Client: What is the target, and where does the binder sit?

Consultant: It is a YfiR family protein from Desulfobacter hydrogenophilus, possibly a single domain. The site is mostly helical, bordered by strands and loops. Every structure and outcome here is a computed prediction, untested by experiment.

Client: Here is the target: MAVLIYLYNFSKFIRWPAKAFNNEDELFVIGVVGKDAFLEISAVLESGKIGTHDISVRYYSKIDEIKGCHLLYIHQKTPDFWQPLIRKLKNSGTVMVGEASTFARQGGMIQFMTIKNKLRFIINFKAVKAAGFDLDSRLLSLALELIK

And the starting 92-residue minibinder: MRRFSFTVRVNRRRKSPAEFLSRLIKIARKVIKAVKDIQDKEYREDIEFIADGLKSIYEEYKARVRLTEEDREKAREFERDLRELERRIREL

Here is the predicted structure of the unmutated complex.
């Protein structure tokens, strides 16, 4: 539920490098991979824009299908599933968001967690900066932890 | 359809305004319910973050889509829920 709005906000509050887009009309792609918990969320997200770019939500069933994705939500906690994704996408211009408990520390960029029934997140600041992204101060202040 | 890509809009089915607004209302009410149990002022900023995102999505939709009279009544329902959420945030 709140995950949808956080994905939108992450997209808004990340400074995307110029090379993330080939032109002004290119769509901003939010990808979802793993178990399907969010199939009905597309219409809500797709009403938004990131700069001049209309948001598009894409559902991937296989790691090899992931192309041209700006923000990827990995809805699967199994390390054998998401560890290869981190390695594959590390320098591809994709910001990776996961929910597994070691996701951020193993090079995932943003990790959701639940504390006292509240959805929170941590940021691997080192991984984010290494990938060439910059983060708005609002994201930094809201994160429970910044891994440096 | 282009043969090498699905244009992003080809794979998207546009929801009716009523369906879209109903989903926004559902989200807003779940957030309002969650806020009722919060006494932690640090979480206030997280809830504001969510509320601001909801508002932005709604305003962008409203700017693009013409609403019928029926849909405008549902839009007013969402706007009331959003105001209620904002009020509860101020009270944290």
């Amino acid at each position: 539920m709140a995950v949808l709005i956080y994905l939108y906000n992450f997209s808004k509050f990340i400074r995307w490098p110029a090379k993330a887009f080939n032109n002004e009309d290119e769509l901003f792609v939010i990808g979802v991979v793993g178990k399907d918990a969010f199939l009905e969320i597309s219409a809500v997200l797709e009403s938004g824009k990131i700069g001049t770019h209309d948001i598009s939500v894409r559902y991937y069933s296989k790691i090899d299908e992931i192309k041209g994705c700006h923000l990827l939500y990995i809805h699967q906690k199994t390390p054998d599933f998401w560890q290869p994704l981190i390695r594959k996408l590390k320098n591809s211009g994709t910001v990776m968001v996961g929910e597994a408990s070691t996701f951020a520390r193993q090079g995932g960029m943003i990790q959701f967690m639940t504390i006292k029934n509240k959805l929170r997140f941590i940021i691997n600041f080192k991984a984010v900066k290494a990938a060439g992204f910059d983060l708005d101060s609002r994201l930094l202040s809201l994160a429970l932890e910044l891994i440096k | 359809m282009r043969r090498f890509s699905f244009t992003v809009r080809v794979n998207r089915r546009r929801k009716s305004p009523a369906e879209f607004l109903s989903r926004l209302i559902k989200i807003a009410r779940k957030v309002i319910k969650a806020v009722k149990d919060i006494q932690d002022k640090e979480y206030r900023e997280d809830i504001e973050f969510i509320a601001d995102g909801l508002k932005s999505i709604y305003e962008e939709y409203k700017a693009r889509v013409r609403l019928t009279e029926e849909d405008r009544e549902k839009a007013r329902e969402f706007e009331r829920d959003l105001r209620e959420l904002e009020r509860r945030i101020r009270e944290l």

What about arginine in place of binder Glu60, which salt-bridges target Lys12, and alanine in place of Gly53, which grazes target Ile5, Tyr8 and Asn9? Both are in the binder's second helix.

Consultant: Predicted binding is far weaker, with no reliable pose. Arginine may repel Lys12, or alanine may crowd the interface. The starting design remains the template, the best so far.

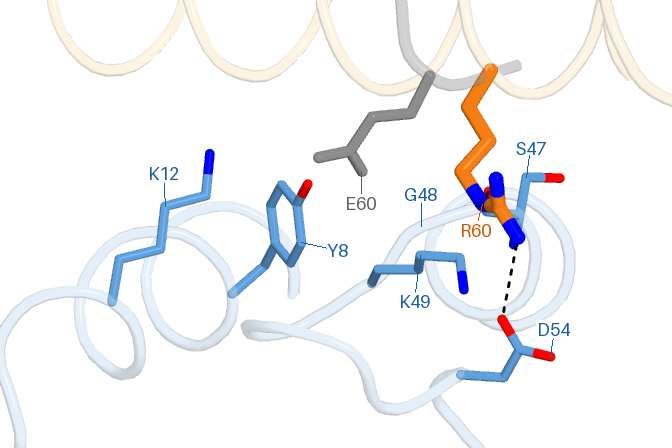
Arginine in place of Glu60 near target Lys12 and Lys49, with old side chains gray, new ones orange and target residues blue. In every panel, a dashed line is a polar contact in that particular model; the discussion ignores those that don't recur across predictions.

Client: And valine in place of Ile50, which touches target Ile5 and Tyr6, with glycine in place of Ser56, which hydrogen-bonds target Tyr8?

Consultant: That variant comes out far behind in the prediction. The binder shifts and the serine's bond disappears. Valine keeps both partners but may fill the space less well.

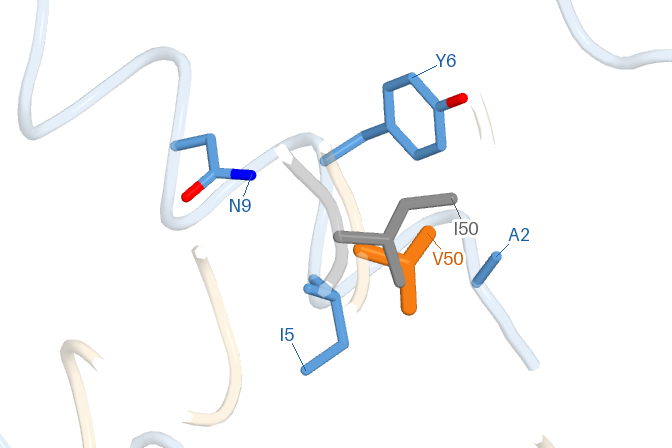
Valine in place of Ile50, near target Ile5 and Tyr6.

Client: What about aspartate in place of Glu60, Lys12's partner, and methionine in place of loop residue Ile38, which brushes target Lys118?

Consultant: The pair is expected to enhance affinity and becomes the template. Met38 rests against Lys118, while Asp60 trades the salt bridge for a hydrogen bond to target Tyr8 and contact with Gly48 and Lys49. Either closer fit could be responsible.

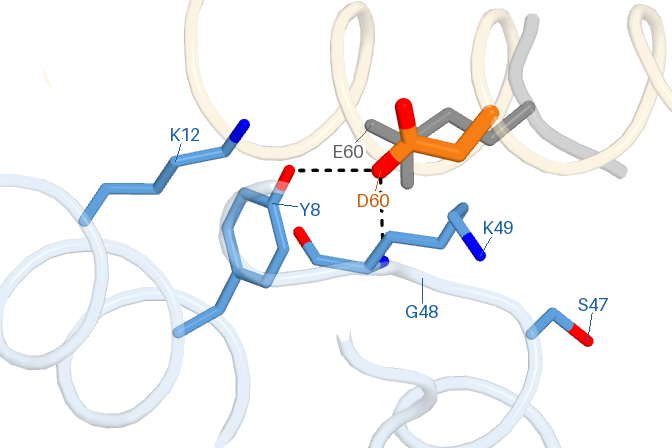
Aspartate in place of Glu60, near target Tyr8, Gly48 and Lys49.

Client: Binder Arg23, in the first helix, and Asp46, in the second, salt-bridge target Glu40 and Arg120 respectively. What about tyrosine in place of Arg23 and glutamate in place of Asp46?

Consultant: Predicted binding is about unchanged, so the template stays. Tyr23 loses Glu40, while Glu46 keeps Arg120 and reaches target Leu142. Gains and losses may cancel.

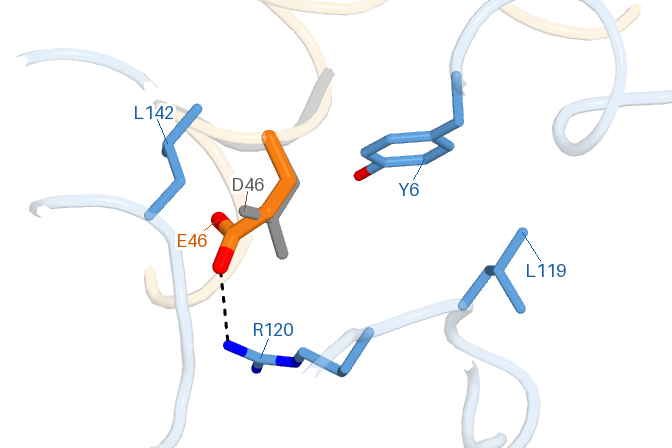
Glutamate in place of Asp46, near target Arg120 and Leu142.

Client: Binder Phe49 nestles among target Tyr6, Asn9, Phe13, Arg138, Leu139 and Leu142; Arg64 salt-bridges target Asp54; Ile47 has no steady partner. What about tryptophan in place of Phe49, glutamine in place of Arg64 and phenylalanine in place of Ile47?

Consultant: Predicted binding is much weaker. The binder moves, Trp49 gains target Phe10 but loses Arg138 and Leu139, and the Asp54 bridge goes. Bulk and lost charge could both matter.

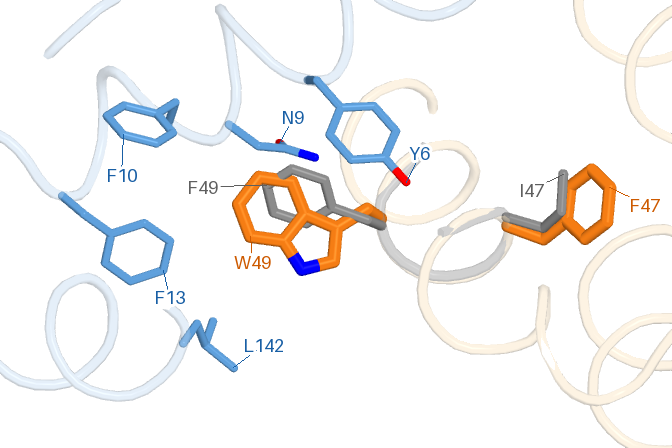
Tryptophan in place of Phe49 and phenylalanine in place of Ile47, with target Tyr6, Phe10 and Phe13.

Client: And lysine in place of Arg3, which lacks steady contacts, tryptophan in place of Phe6, a loop residue against target Tyr59 and Glu65, and valine in place of Ser56, Tyr8's partner?

Consultant: They are expected to reduce affinity sharply, and no dependable pose emerges. Branched valine might crowd Tyr8, though the cause is unresolved.

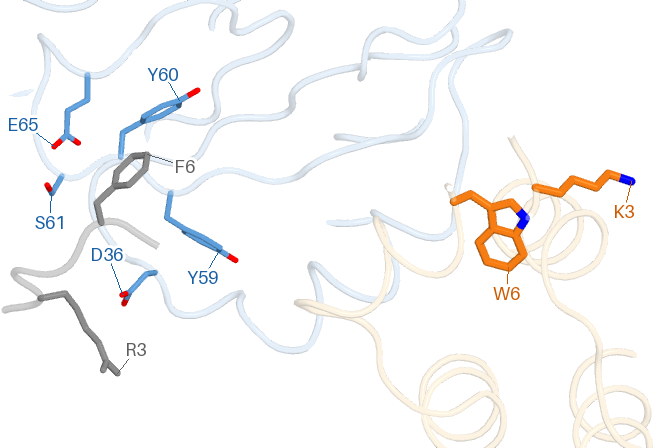
Tryptophan in place of Phe6 and lysine in place of Arg3, with target Tyr59 and Glu65.

Client: What about phenylalanine in place of Tyr43, which lies against target Lys118 and Arg120, plus tryptophan in place of Phe49 in its pocket?

Consultant: This falls far behind in the prediction, without a settled pose. The larger ring may fit badly, or the missing hydroxyl may matter.

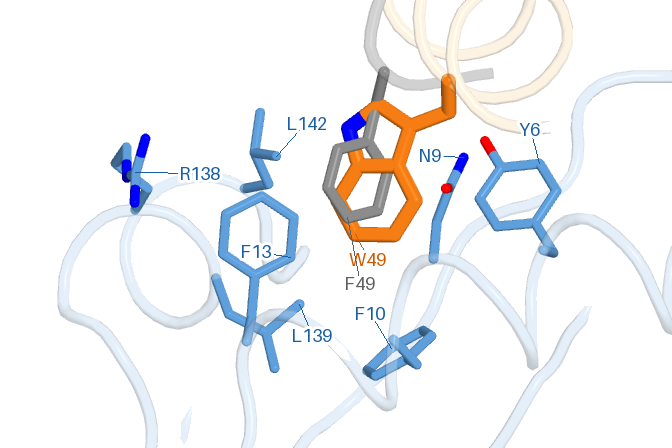
Tryptophan in place of Phe49, near target Phe13 and Leu142.

Client: Suppose we put arginine in place of Tyr43, methionine in place of Phe49 and lysine in place of Asp60, which bonds to target Tyr8?

Consultant: Predicted binding is far weaker, with no trustworthy pose. Two aromatic rings are gone, and both new positive charges would face basic target residues, probably unfavorably.

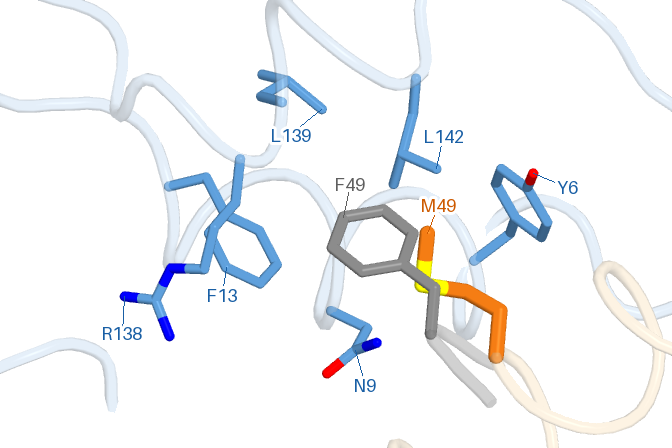
Methionine in place of Phe49, near target Tyr6, Phe13 and Leu142.

Client: And alanine in place of Phe49 in the pocket, methionine in place of Gly53, close to target Ile5, and alanine in place of Lys30, now without steady contacts?

Consultant: Expect a large reduction in affinity. Ala49 keeps only target Tyr6 and Asn9, while Met53 reaches Ile41 and Leu45 in a shifted pose. An emptied pocket and a wedged-in methionine could both displace the helix.

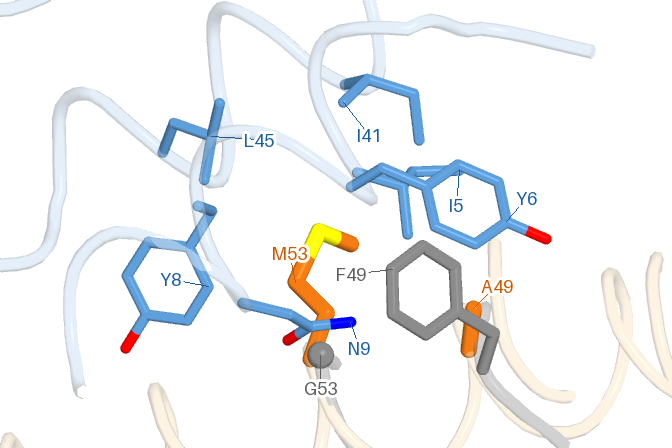
Alanine in place of Phe49 and methionine in place of Gly53, near target Tyr6, Ile41 and Leu45.

Client: Binder Phe20 touches target Val44 and Ser47. What about aspartate in place of Phe20, tyrosine in place of Phe6, beside target Tyr59, and phenylalanine in place of Tyr43, beside Lys118?

Consultant: The variant comes out well behind in the prediction. The pose changes, Asp20 finds no steady partner, Tyr6 only skims its neighbor and Phe43 loses target Arg120. A charge probably suits the nonpolar Val44 poorly.

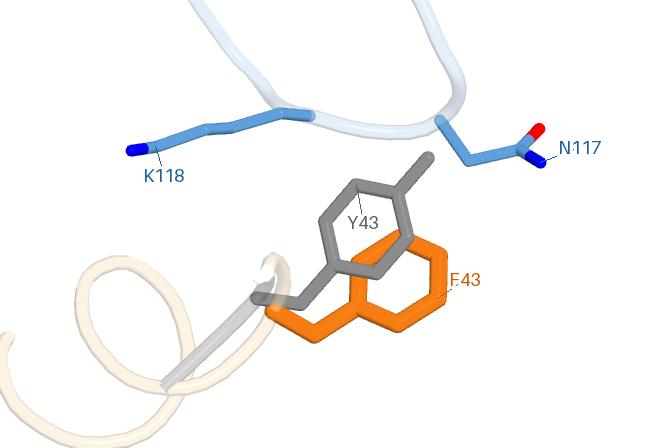
Phenylalanine in place of Tyr43, near target Asn117 and Lys118.

Client: What about proline in place of loop residue Arg9, which grazes the target, asparagine in place of Asp46, Arg120's partner, and glycine in place of Ser56, Tyr8's partner?

Consultant: Predicted binding is stronger, making this the template. Pro9 has no steady contact, but Asn46 and binder Tyr43 both hydrogen-bond target Tyr6, perhaps outweighing the lost salt bridge. Gly56 also appeared in a losing variant, so its effect may depend on its companions.

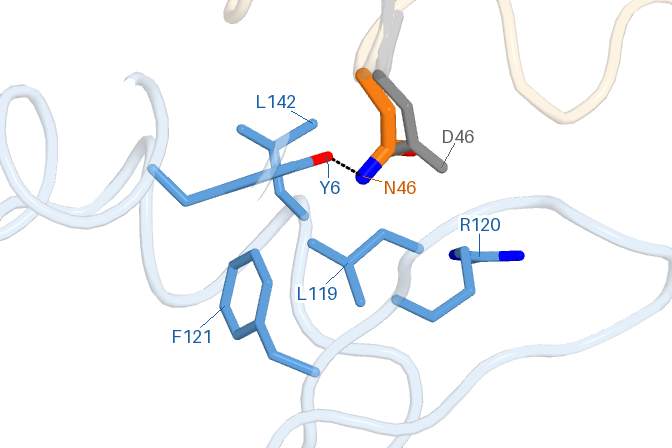
Asparagine in place of Asp46, near target Tyr6 and Arg120.

Client: And leucine in place of Met38, against target Lys118, with glutamate in place of Ile57, against target Tyr8 and Val44?

Consultant: Affinity is expected to drop steeply. Leu38 hardly reaches Lys118, and the binder shifts. Glu57 keeps its neighbors, but burying a charge among them is probably costly.

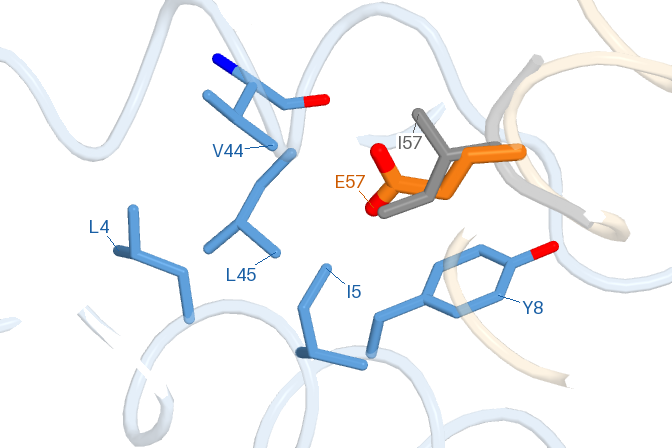
Glutamate in place of Ile57, near target Tyr8 and Val44.

Client: What about tryptophan in place of Arg3, now touching target Lys62, and methionine in place of Ile50, against target Ile5 and Tyr6?

Consultant: The prediction is about level, and the template stands. Trp3 meets a patch including target Val33, Phe81 and Leu85, and Met50 adds Ala2. Binder Tyr43 loses its bond to Tyr6, possibly offsetting those gains.

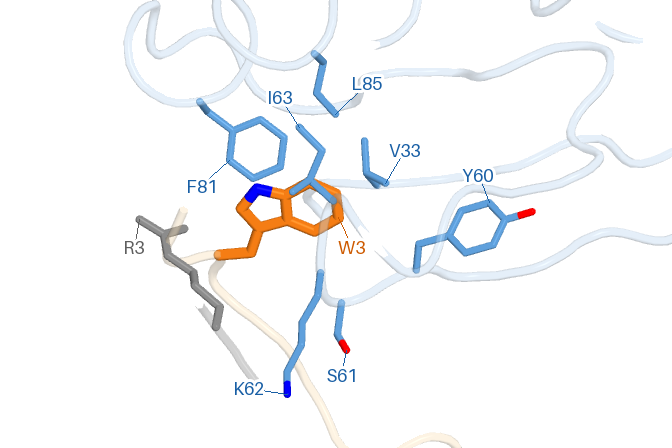
Tryptophan in place of Arg3, near target Val33, Phe81 and Leu85.

Client: And leucine in place of Ile50, with leucine in place of Lys15, a loop residue against target Ala43?

Consultant: This comes out ahead in the prediction and becomes the template. Leu15 keeps Ala43, Leu50 reaches target Ala2 alongside Ile5 and Tyr6, and binder Ile57 gains target Leu45. Snugger nonpolar packing is plausible, though neither substitution is isolated.

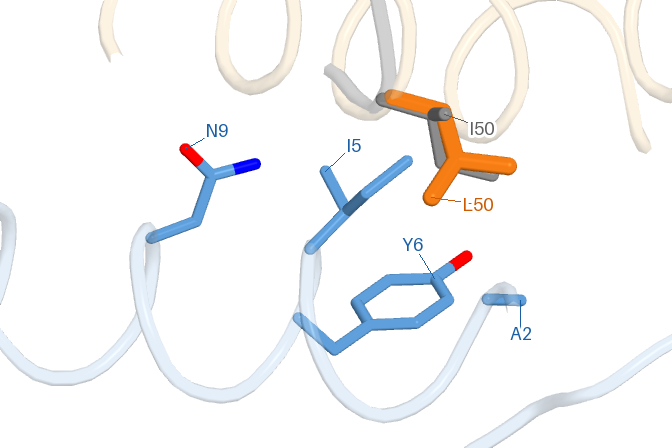
Leucine in place of Ile50, near target Ala2, Ile5 and Tyr6.

Client: What about arginine in place of Thr7, which skims target Tyr59 and Glu65, tryptophan in place of Phe49 in the pocket, and glutamine in place of Arg64, Asp54's partner?

Consultant: Predicted binding is far weaker. Arg7 finds no steady partner, the Asp54 bridge breaks, and Trp49 gains target Phe10 but loses Arg138. The shifted pose suggests crowding.

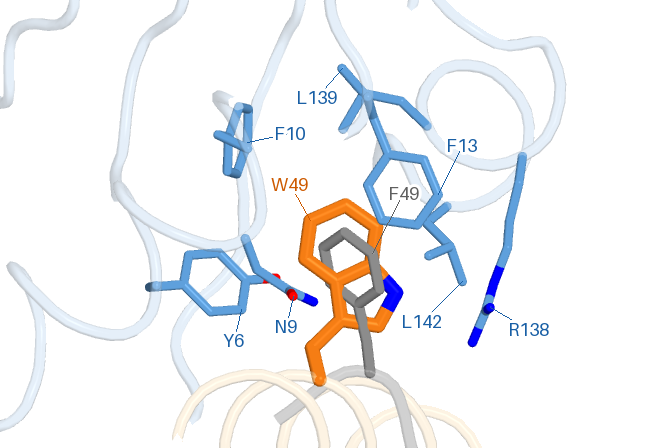
Tryptophan in place of Phe49, near target Phe10 and Arg138.

Client: Binder Tyr43 now bonds to target Tyr6 and Leu119. How does this template take phenylalanine in place of Tyr43 and tryptophan in place of Phe49?

Consultant: It falls far behind in the prediction. Phe43 keeps only target Lys118, and binder Asp52 loses its salt bridge to target Arg138 as the pose moves. Both rings may fit less well.

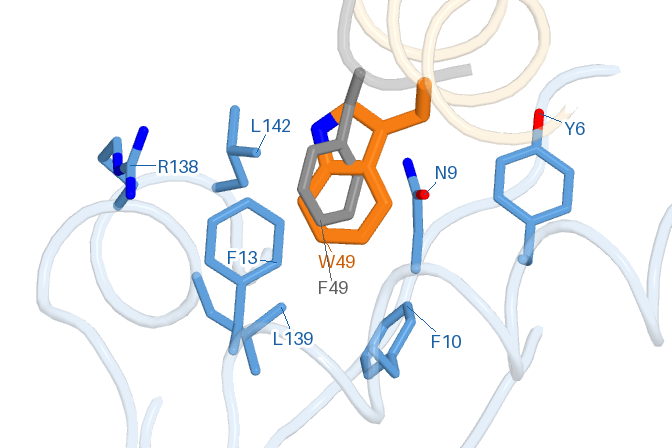
Tryptophan in place of Phe49, near target Tyr6 and Arg138.

Client: And phenylalanine in place of Leu21, which has no steady target contact, with tryptophan in place of Phe49?

Consultant: The pair is expected to reduce affinity greatly. Trp49 again swaps target Arg138 for Phe10, and the binder shifts. Phe21 stays off the interface, so the tryptophan is the likelier cause, although internal crowding remains possible.

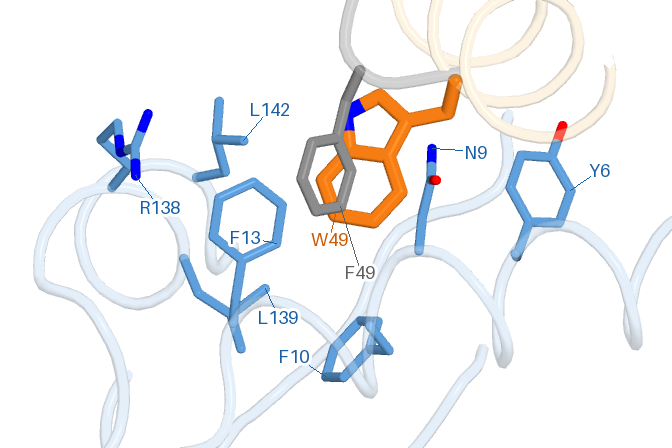
Tryptophan in place of Phe49, near target Phe10, Phe13 and Leu139.

Client: Which design is best overall?

Consultant: The template carrying Pro9, Leu15, Met38, Asn46, Leu50, Gly56 and Asp60. Its predicted binding is far stronger than the starting design's, with a confidently modelled interface.

Its sequence is: MRRFSFTVPVNRRRLSPAEFLSRLIKIARKVIKAVKDMQDKEYRENIEFLADGLKGIYEDYKARVRLTEEDREKAREFERDLRELERRIREL

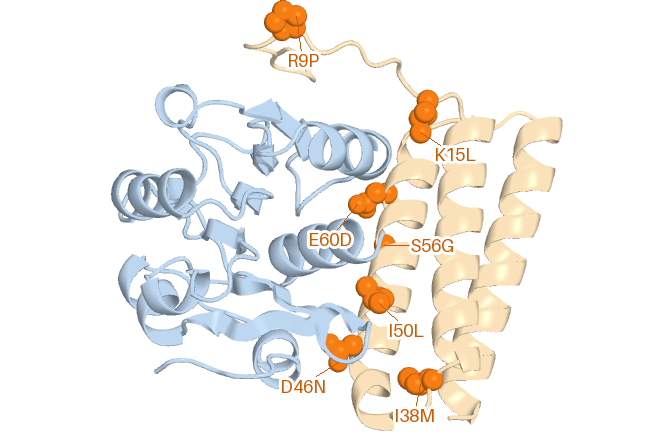
The final complex, target pale blue and binder pale orange, with side chains that differ from the start as orange spheres.

Client: So what does this target want?

Consultant: The predictions favor a binder anchored by its second helix. They prefer phenylalanine at binder position 49, in the pocket around target Phe13 and Leu142; leucine at 50, against target Ala2, Ile5 and Tyr6; and nonpolar residues at 57 and 20, near target Leu45 and Val44. Glycine at 53 and 56 leaves room beside target Tyr8.

Around that core, they favor binder Tyr43 and Asn46 hydrogen-bonding target Tyr6, Asp60 bonding to target Tyr8, and Asp52 and Arg64 pairing with target Arg138 and Asp54.

They disfavor tryptophan or smaller residues at 49, added bulk at 53, losing tyrosine at 43, positive charge at 60 and acids at 20 or 57. Because substitutions always came in groups, each preference is an inference.